The target was a DUF3102 domain-containing protein from Eubacteriales.

Target sequence: MANVIAERTLQIIAAEINSIKDQAGRMLLYRSVEIGRRLTEAKSMVKHGEWGKWLENSVSYSQSTANKLMRLYEEYGAKLTAARDGSNSDSYPNLSYTQAIILLGVPEEERESFMAENDVAGMSTRELKQAVRERDEALNEKTELQNALTANQGAVTEITSERDELRKQASGLQAAIQTKELTIKTLQEKLAAAKEDEASAGKIAALEKDIKAAQVKLSANKVSFLYNNIANEFEELLKELTKLAPADPEAHEKYKGEVSGLIGKIGERL

Starting minibinder: MKERERERKERERERLRKEFRKAHRDFQKAIEEFDNSDDDGDDDALEAFIKAAVKLFVLLFALMKALL

Predicted starting complex, target first:
């Protein structure tokens, strides 16, 4: 005599238990959303500063629990109604309370995309928490990289602006150098003329003094010009080294070391 | 550990930038005063220029090393 109606295997019992758990989880979620709606209404009626007392005395909730329930209503209420009516059944009808709470860590506008990219219905609570944590970590890393990129771009812009200002100053110094070169040329012509005219011999010493003084001023202006050139070329070098770092880290370290060594050697000679 | 060292290096860079900016202004003033000096003030203005130039170049090289 075959007993065909109900063979009680461990697989059948496990399926029954899991079905009961799933139903309870969905029911808990629907009820929690209803509680959240009522908590939201009550909060509008309770005096500011007395909310925590009302929660503890009237409904025995912590503020943390009440906030979660109100968020569930705010973020899931309309969508659970739509899933219940069949308008968008793929996204929400299979969520448990625990899964819905965990998914609050994902912004509402990104939640459907997250659920589509991950098989949330097939995940344990532990797996879902880890997936949300990994998303958060990736977003934080992305934000940190974006901030670092922005800071690097800002540094390049600042170096470029400083270089351009130094080049402008160098042009002004070049013009001043040319003016002083003309002055020296004029004085040298006067000296040559005074050497050919014996009546002008008393002017030779004064002209030679004036030429020497003008040459020292020319040299001082050339030092300023060379300073601007060194500063400008170093800022250009920094810009190229900054670009090189992500492109070829080994070359970057090599050239950085060589430049630092050169700076040290030149500095010792001052 | 890395963040603390990064903050220390950035504070030193900012200190050097401030000193460098002052030295650069002093240098620009010194060269202008030397350019405009007459015979009465030439030696004093030249000495001031040389001192300002040396200070500026020392600070330039210190800043260059700190920026690497």
């Amino acid at each position: 005599m075959a007993n065909v109606i109900a063979e009680r295997t461990l697989q059948i019992i496990a399926a029954e238990i899991n079905s009961i758990k799933d139903q309870a989880g969905r029911m808990l979620l629907y009820r929690s959303v209803e509680i959240g709606r009522r908590l939201t209404e009550a909060k509008s009626m309770v005096k500011h500063g007395e909310w925590g007392k009302w929660l503890e005395n009237s409904v025995s909730y912590s503020q943390s629990t009440a906030n979660k329930l109100m968020r569930l209503y705010e973020e899931y209420g309309a969508k659970l109604t739509a899933a219940r009516d069949g308008s968008n059944s793929d996204s929400y009808p299979n969520l448990s309370y625990t899964q819905a709470i965990i998914l609050l860590g994902v912004p509402e506008e990104e939640r459907e995309s997250f659920m589509a990219e991950n098989d949330v219905a097939g995940m344990s609570t532990r797996e879902l928490k880890q997936a949300v944590r990994e998303r958060d970590e990736a977003l934080n890393e992305k934000t940190e990289l974006q901030n670092a990129l922005t800071a690097n771009q800002g540094a390049v812009t600042e170096i470029t602006s400083e270089r351009d200002e130094l080049r402008k100053q160098a042009s002004g110094l070049q013009a001043a150098i040319q003016t002083k070169e003309l002055t020296i040329k004029t004085l040298q012509e006067k000296l040559a003329a005074a050497k050919e005219d014996e009546a002008s011999a008393g002017k030779i010493a004064a002209l030679e003094k004036d030429i020497k003084a003008a040459q020292v001023k020319l040299s001082a202006n050339k030092v300023s010009f060379l300073y601007n050139n060194i500063a400008n070329e170093f800022e250009e070098l920094l810009k190229e080294l900054t670009k090189l770092a992500p492109a070829d880290p080994e070359a970057h370290e090599k050239y950085k070391g060589e430049v630092s060594g050169l700076i040290g050697k030149i500095g010792e000679r001052l | 550990m890395k963040e603390r060292e990064r903050e220390r290096k950035e504070r030193e860079r900012e200190r050097l930038r401030k000193e460098f900016r002052k030295a650069h202004r002093d240098f620009q003033k010194a060269i202008e005063e030397f350019d405009n000096s007459d015979d009465d003030g030439d030696d004093d203005a030249l000495e001031a220029f040389i001192k300002a130039a040396v200070k500026l170049f020392v600070l330039l090289f210190a800043l260059m090393k700190a920026l690497l």

All structures and binding effects described here were computed, not measured.

## Variant 1: F61Y

The first replacement was F61Y, in the binder's second helix, where phenylalanine lay against the target's I263, I266, G267 and L270. With F61Y applied, predicted binding was reduced, and the starting design remained the incumbent. The variant could not be placed reliably, but this nonpolar patch probably offered a buried hydroxyl no partner.

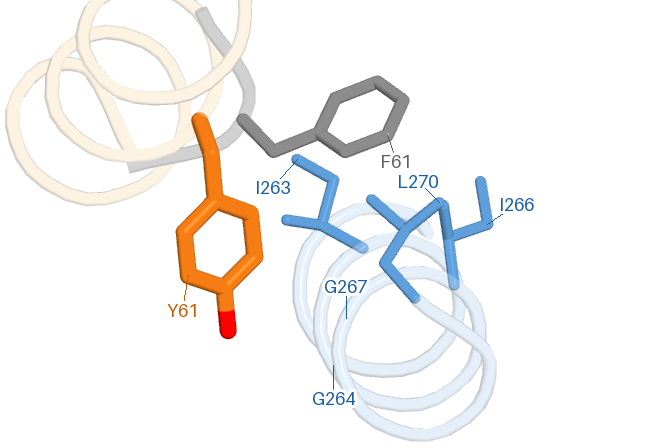
F61Y beside target I263, I266, G267 and L270, with the old side chain gray, the new one orange and target residues blue. In every panel, a dashed line is a polar contact in that particular model; only those that persist from model to model count as bonds in the text.

## Variant 2: L68Y

L68Y changed the binder's last residue, which nestled among target F234, K256, V259 and S260 and hydrogen-bonded to K256 through its backbone. When tyrosine was introduced, modelled binding weakened sharply. No trustworthy complex emerged; a rigid ring may have been too large for the recess.

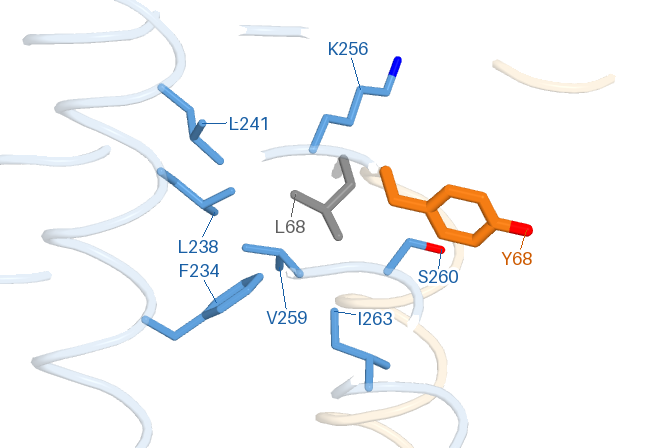
L68Y with target F234, K256, V259 and S260.

## Variant 3: F34I and K65E

This variant combined F34I in the first helix with K65E in the second. F34 had covered target V216, K217 and A220, while K65 only grazed S260 and I263. Predicted affinity was about level, and the incumbent stayed. I34 no longer reached V216, and E65 hydrogen-bonded to target S260. A loss and a gain may have cancelled, or neither mattered much.

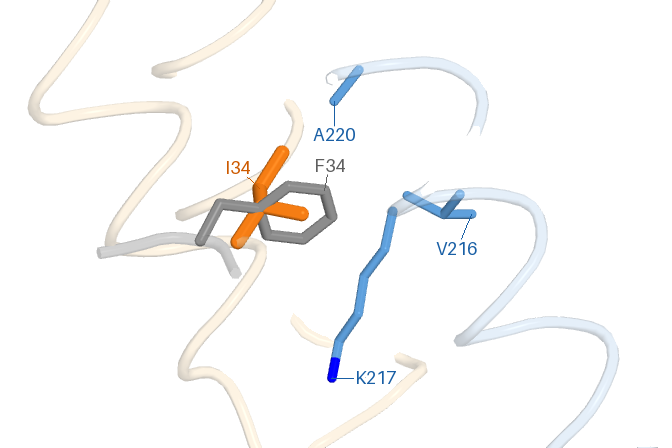
F34I with target V216, K217 and A220.

## Variant 4: H24T

H24T replaced a first-helix histidine that rested on target Y227. The prediction was that this would compromise binding, so it was dropped. The binding geometry was left uncertain, but short, branched threonine plausibly could not reach the tyrosine, and it also suits a helix less well.

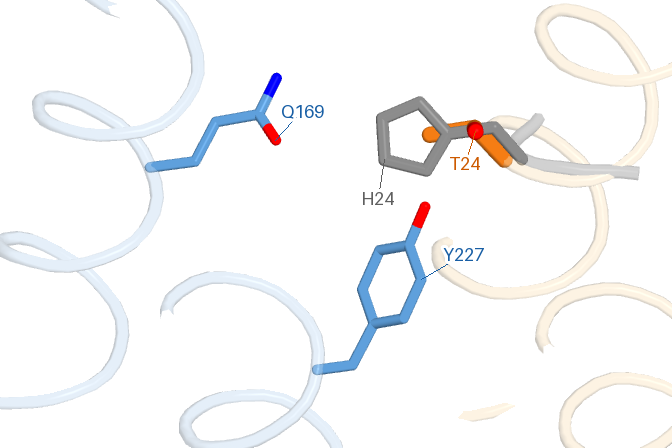
H24T with target Q169 and Y227.

## Variant 5: L60I

L60I swapped isomers at a second-helix position that also leaned on target Y227. This lowered the computed affinity. I60 still met Y227, but binder H24 traded that ring for a hydrogen bond to Q169, and binder L68 lost F234. Branching close to the backbone may have disturbed the fit beyond the site itself.

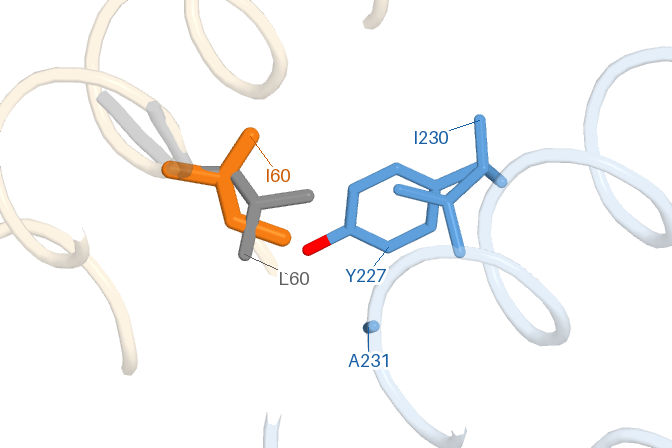
L60I with target Y227, I230 and A231.

## Variant 6: F57K

F57K put lysine in place of a second-helix ring lying across target V223 and Y227. The variant was predicted to perform far worse than the incumbent. It gave no dependable structure, though the likely cost was losing a broad nonpolar surface while burying a charge.

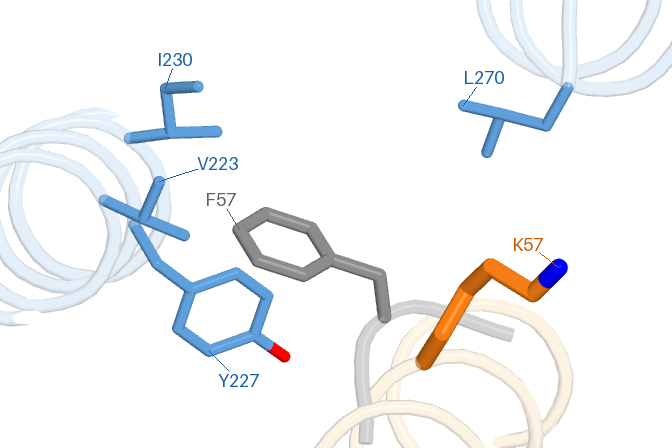
F57K with target V223, Y227, I230 and L270.

## Variant 7: F27Y

F27Y added a hydroxyl to a first-helix ring that sat against target S224. With it in place, expected binding was reduced. Y27 kept the contact and hydrogen-bonded to both the side chain and backbone of S224. Those bonds perhaps failed to repay the cost of stripping water from the hydroxyl.

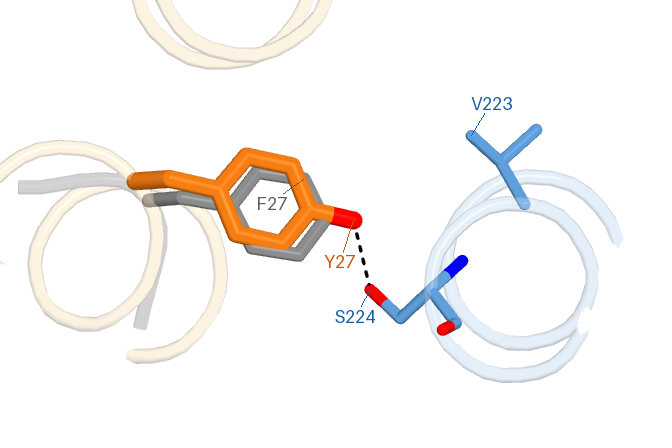
F27Y with target V223 and S224.

## Variant 8: F20N and I31N

F20N and I31N both changed the first helix, where F20 had touched target Y227 and I31 had touched A220 and N221. When both were introduced, predicted binding improved, and this variant became the incumbent. N20 only brushed Y227, while N31 hydrogen-bonded to N221, taking over from binder D35. An amide plausibly suited that polar neighbor better than isoleucine had, but the two replacements were never tested separately.

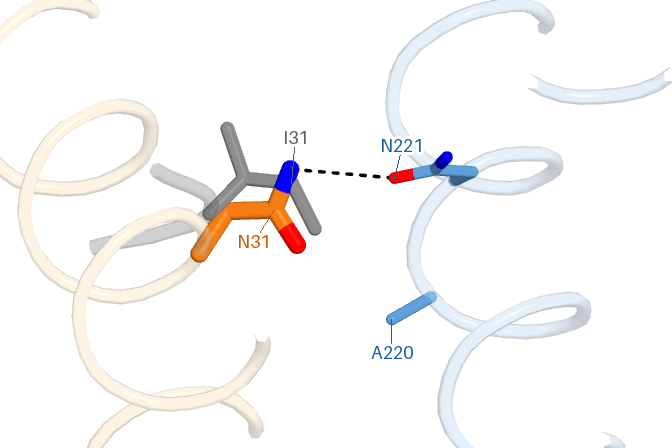
I31N with target A220 and N221.

## Variant 9: H24D and L46F

H24D removed the histidine on target Y227, and L46F enlarged a second-helix leucine that scarcely reached target V216. Computed affinity fell below the incumbent's. F46 made fuller contact with V216, but D24 was left almost clear of Y227. Together with H24T, this suggested that position 24 needed reach, although L46F could have shared the blame.

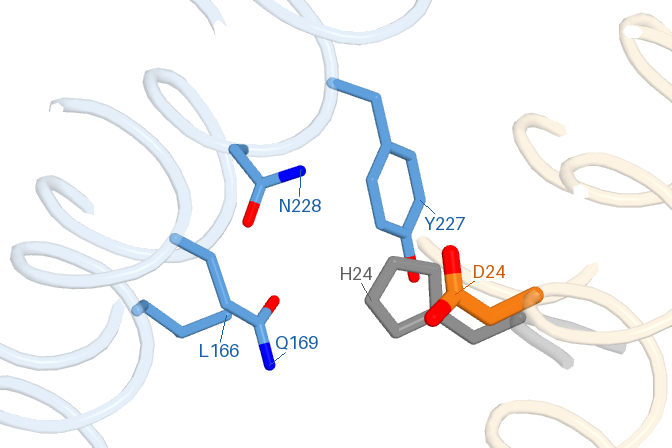
H24D with target L166, Q169, Y227 and N228.

## Variant 10: V58K

V58K altered a second-helix valine touching L270, the target's last residue. The models indicated that this would improve binding, and it was carried forward. K58 still lay against L270; binder F49 regained V223, while F57 lost L270. The contacts did not clearly explain the gain, though lysine favors helices more than valine does and could have kept its charge in solvent.

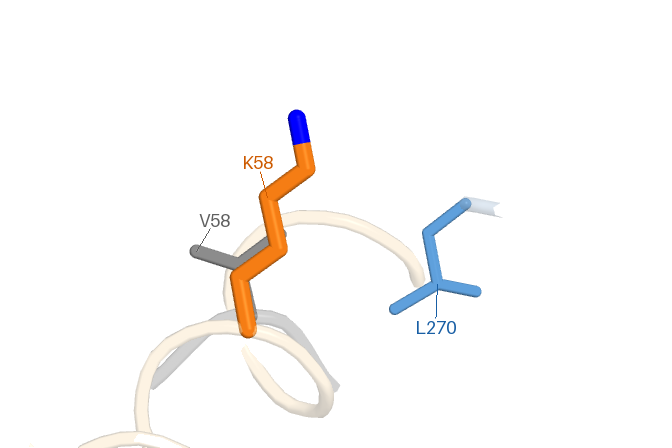
V58K with target L270.

## Variant 11: Q28S and L56F

Q28S shortened a first-helix glutamine just within reach of target Q169, and L56F enlarged a second-helix leucine on target Y227. The pair lowered predicted affinity severely. S28 hydrogen-bonded to Q169 and F56 met Y227, but binder H24 and L60 both lost that tyrosine, and K58 lost L270. Salt bridges appeared to target K209, K217 and E235 without rescuing the variant. The new ring may have crowded out its neighbors, though its effect was not isolated.

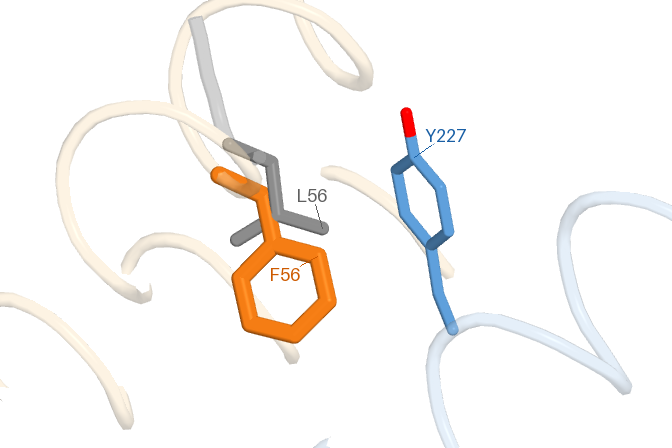
L56F with target Y227.

## Variant 12: L56A

L56A trimmed the same leucine on target Y227 to a methyl group. In the prediction, this variant outperformed the incumbent and replaced it. A56 still touched Y227, while binder H24 gained hydrogen bonds to Q169 and N228, and F27 reached V223. Less bulk probably let the helices settle more closely around the tyrosine, consistent with crowding in the L56F variant.

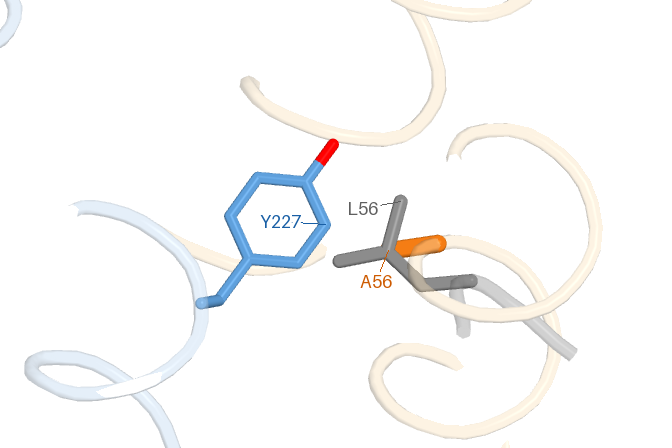
L56A with target Y227.

## Variant 13: H24Y

H24Y replaced the histidine that now rested on target Y227 and hydrogen-bonded to Q169 and N228. With H24Y applied, predicted binding was roughly maintained, and the incumbent stayed. Y24 kept Y227 and N228, exchanging the Q169 bond for contact with L166. One polar ring apparently did the work of another.

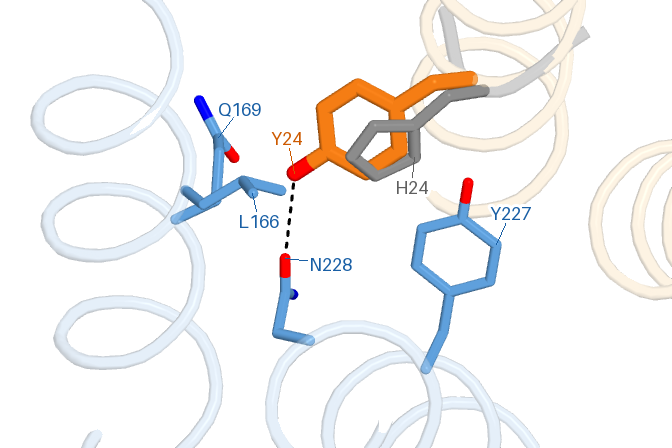
H24Y with target L166, Q169, Y227 and N228.

## Variant 14: L60T

L60T changed the leucine that by then spanned target Y227 and A231. When threonine was introduced, modelled binding weakened. T60 hydrogen-bonded to Y227 but lost A231, and binder F27 and F57 both came away from V223. Like isoleucine, threonine branches next to the backbone, so leucine's shape probably mattered here.

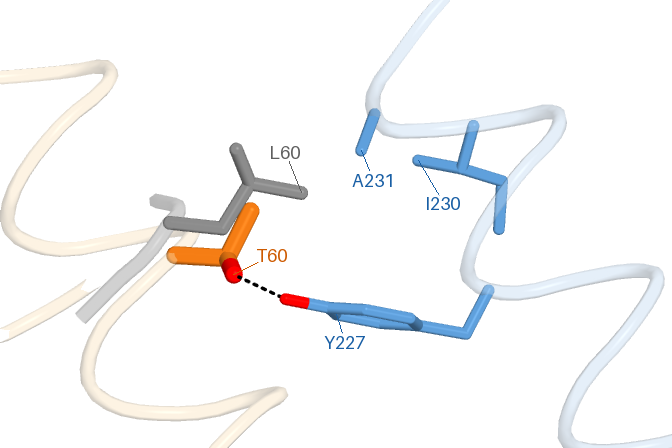
L60T with target Y227, I230 and A231.

## Variant 15: E14K and H24Y

E14K reversed a first-helix charge that had no lasting target contact, and H24Y again replaced the histidine beside target Q169, Y227 and N228. Expected affinity stayed near the incumbent's, and neither replacement was kept. Y24 behaved as before, though binder N31 lost its bond to N221. K14 found no steady partner, so its charge seemed to matter little.

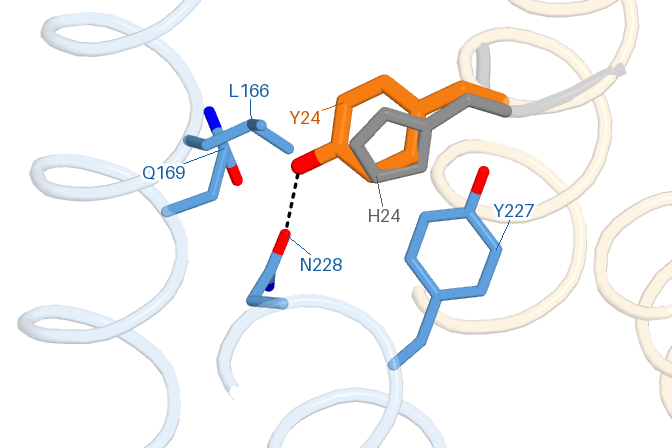
H24Y, from the paired variant, with target L166, Q169, Y227 and N228.

## Variant 16: H24R

H24R put a long, charged side chain at that same site among target Q169, Y227 and N228. The prediction left binding essentially untouched, and histidine stayed. R24 lay along L166 and Y227 and hydrogen-bonded to the latter. Histidine, tyrosine and arginine all offer a flat polar group with some reach, which threonine and aspartate apparently could not match.

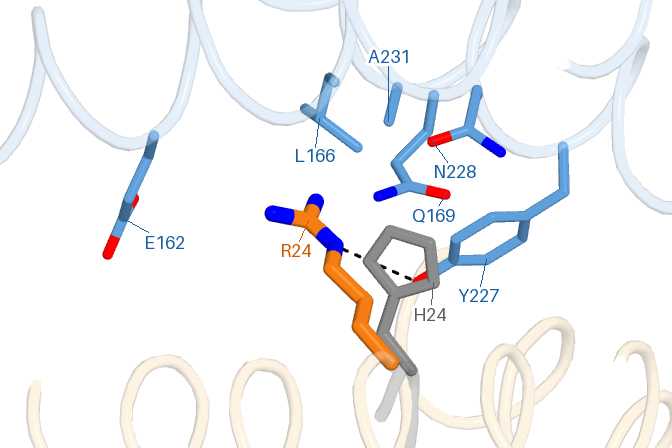
H24R with target L166, Q169, Y227 and N228.

## Variant 17: S37A

S37A changed the loop between the binder's helices, where serine's backbone hydrogen-bonded to target K217. This kept computed affinity about the same and was not adopted. A37 preserved the bond, as a backbone interaction would allow, although binder F34 lost its own backbone bond to K217. The serine hydroxyl appeared dispensable.

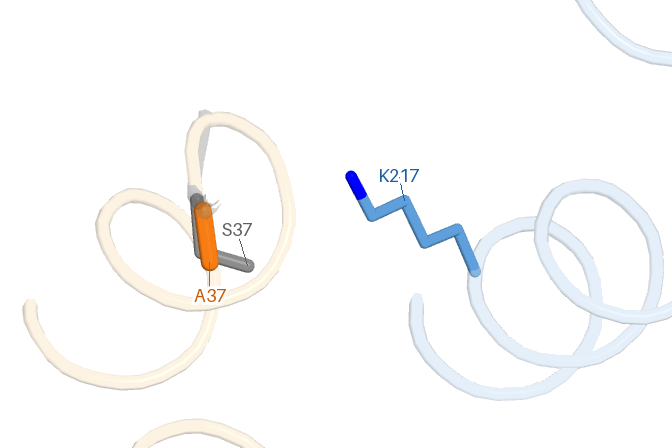
S37A with target K217.

## What the target wanted

The best design carried F20N, I31N, V58K and L56A. It had a confidently modelled interface and was predicted to bind far better than the starting design.

Final sequence: MKERERERKERERERLRKENRKAHRDFQKANEEFDNSDDDGDDDALEAFIKAAVKAFKLLFALMKALL

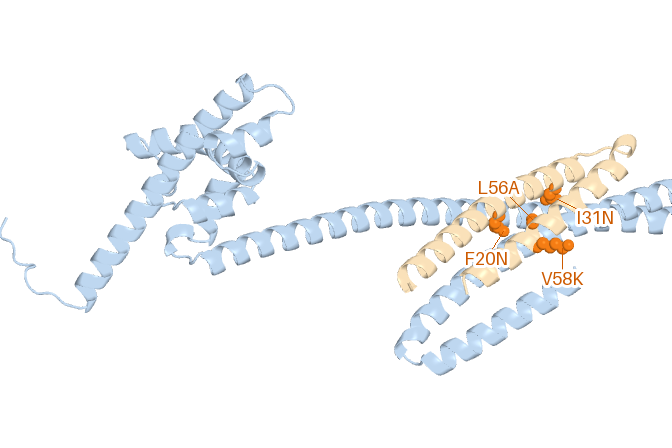
The whole final complex, with the target pale blue, the binder pale orange and the side chains that differ from the start as orange spheres.

The predictions favored a close nonpolar fit around target V223 and Y227, built from phenylalanine at binder positions 27 and 57, leucine at 60 and a small residue at 56. Further along, binder F61, M64, L67 and L68 covered the hydrophobic surface formed by target F234, L238, V259, I263 and I266. Phenylalanine was preferred to tyrosine at 61, and leucine strongly so at 68.

Polar groups were favored toward the edges. Binder position 24 took histidine, tyrosine or arginine, and lysine suited 58. The asparagines at 20 and 31 helped as a pair, hydrogen-bonding in the final model to target Y227 and to N221 and S224, respectively. Binder R21, D35, D39 and D42 formed salt bridges with target E162, K180, K209 and K217, though none was tested directly.

The predictions argued against added hydroxyls on the contacting rings at 27 and 61, lysine at 57, branching next to the backbone at 60, short side chains at 24 and, probably, bulk at 56. New hydrogen bonds or salt bridges did not make up for disturbed packing around target Y227.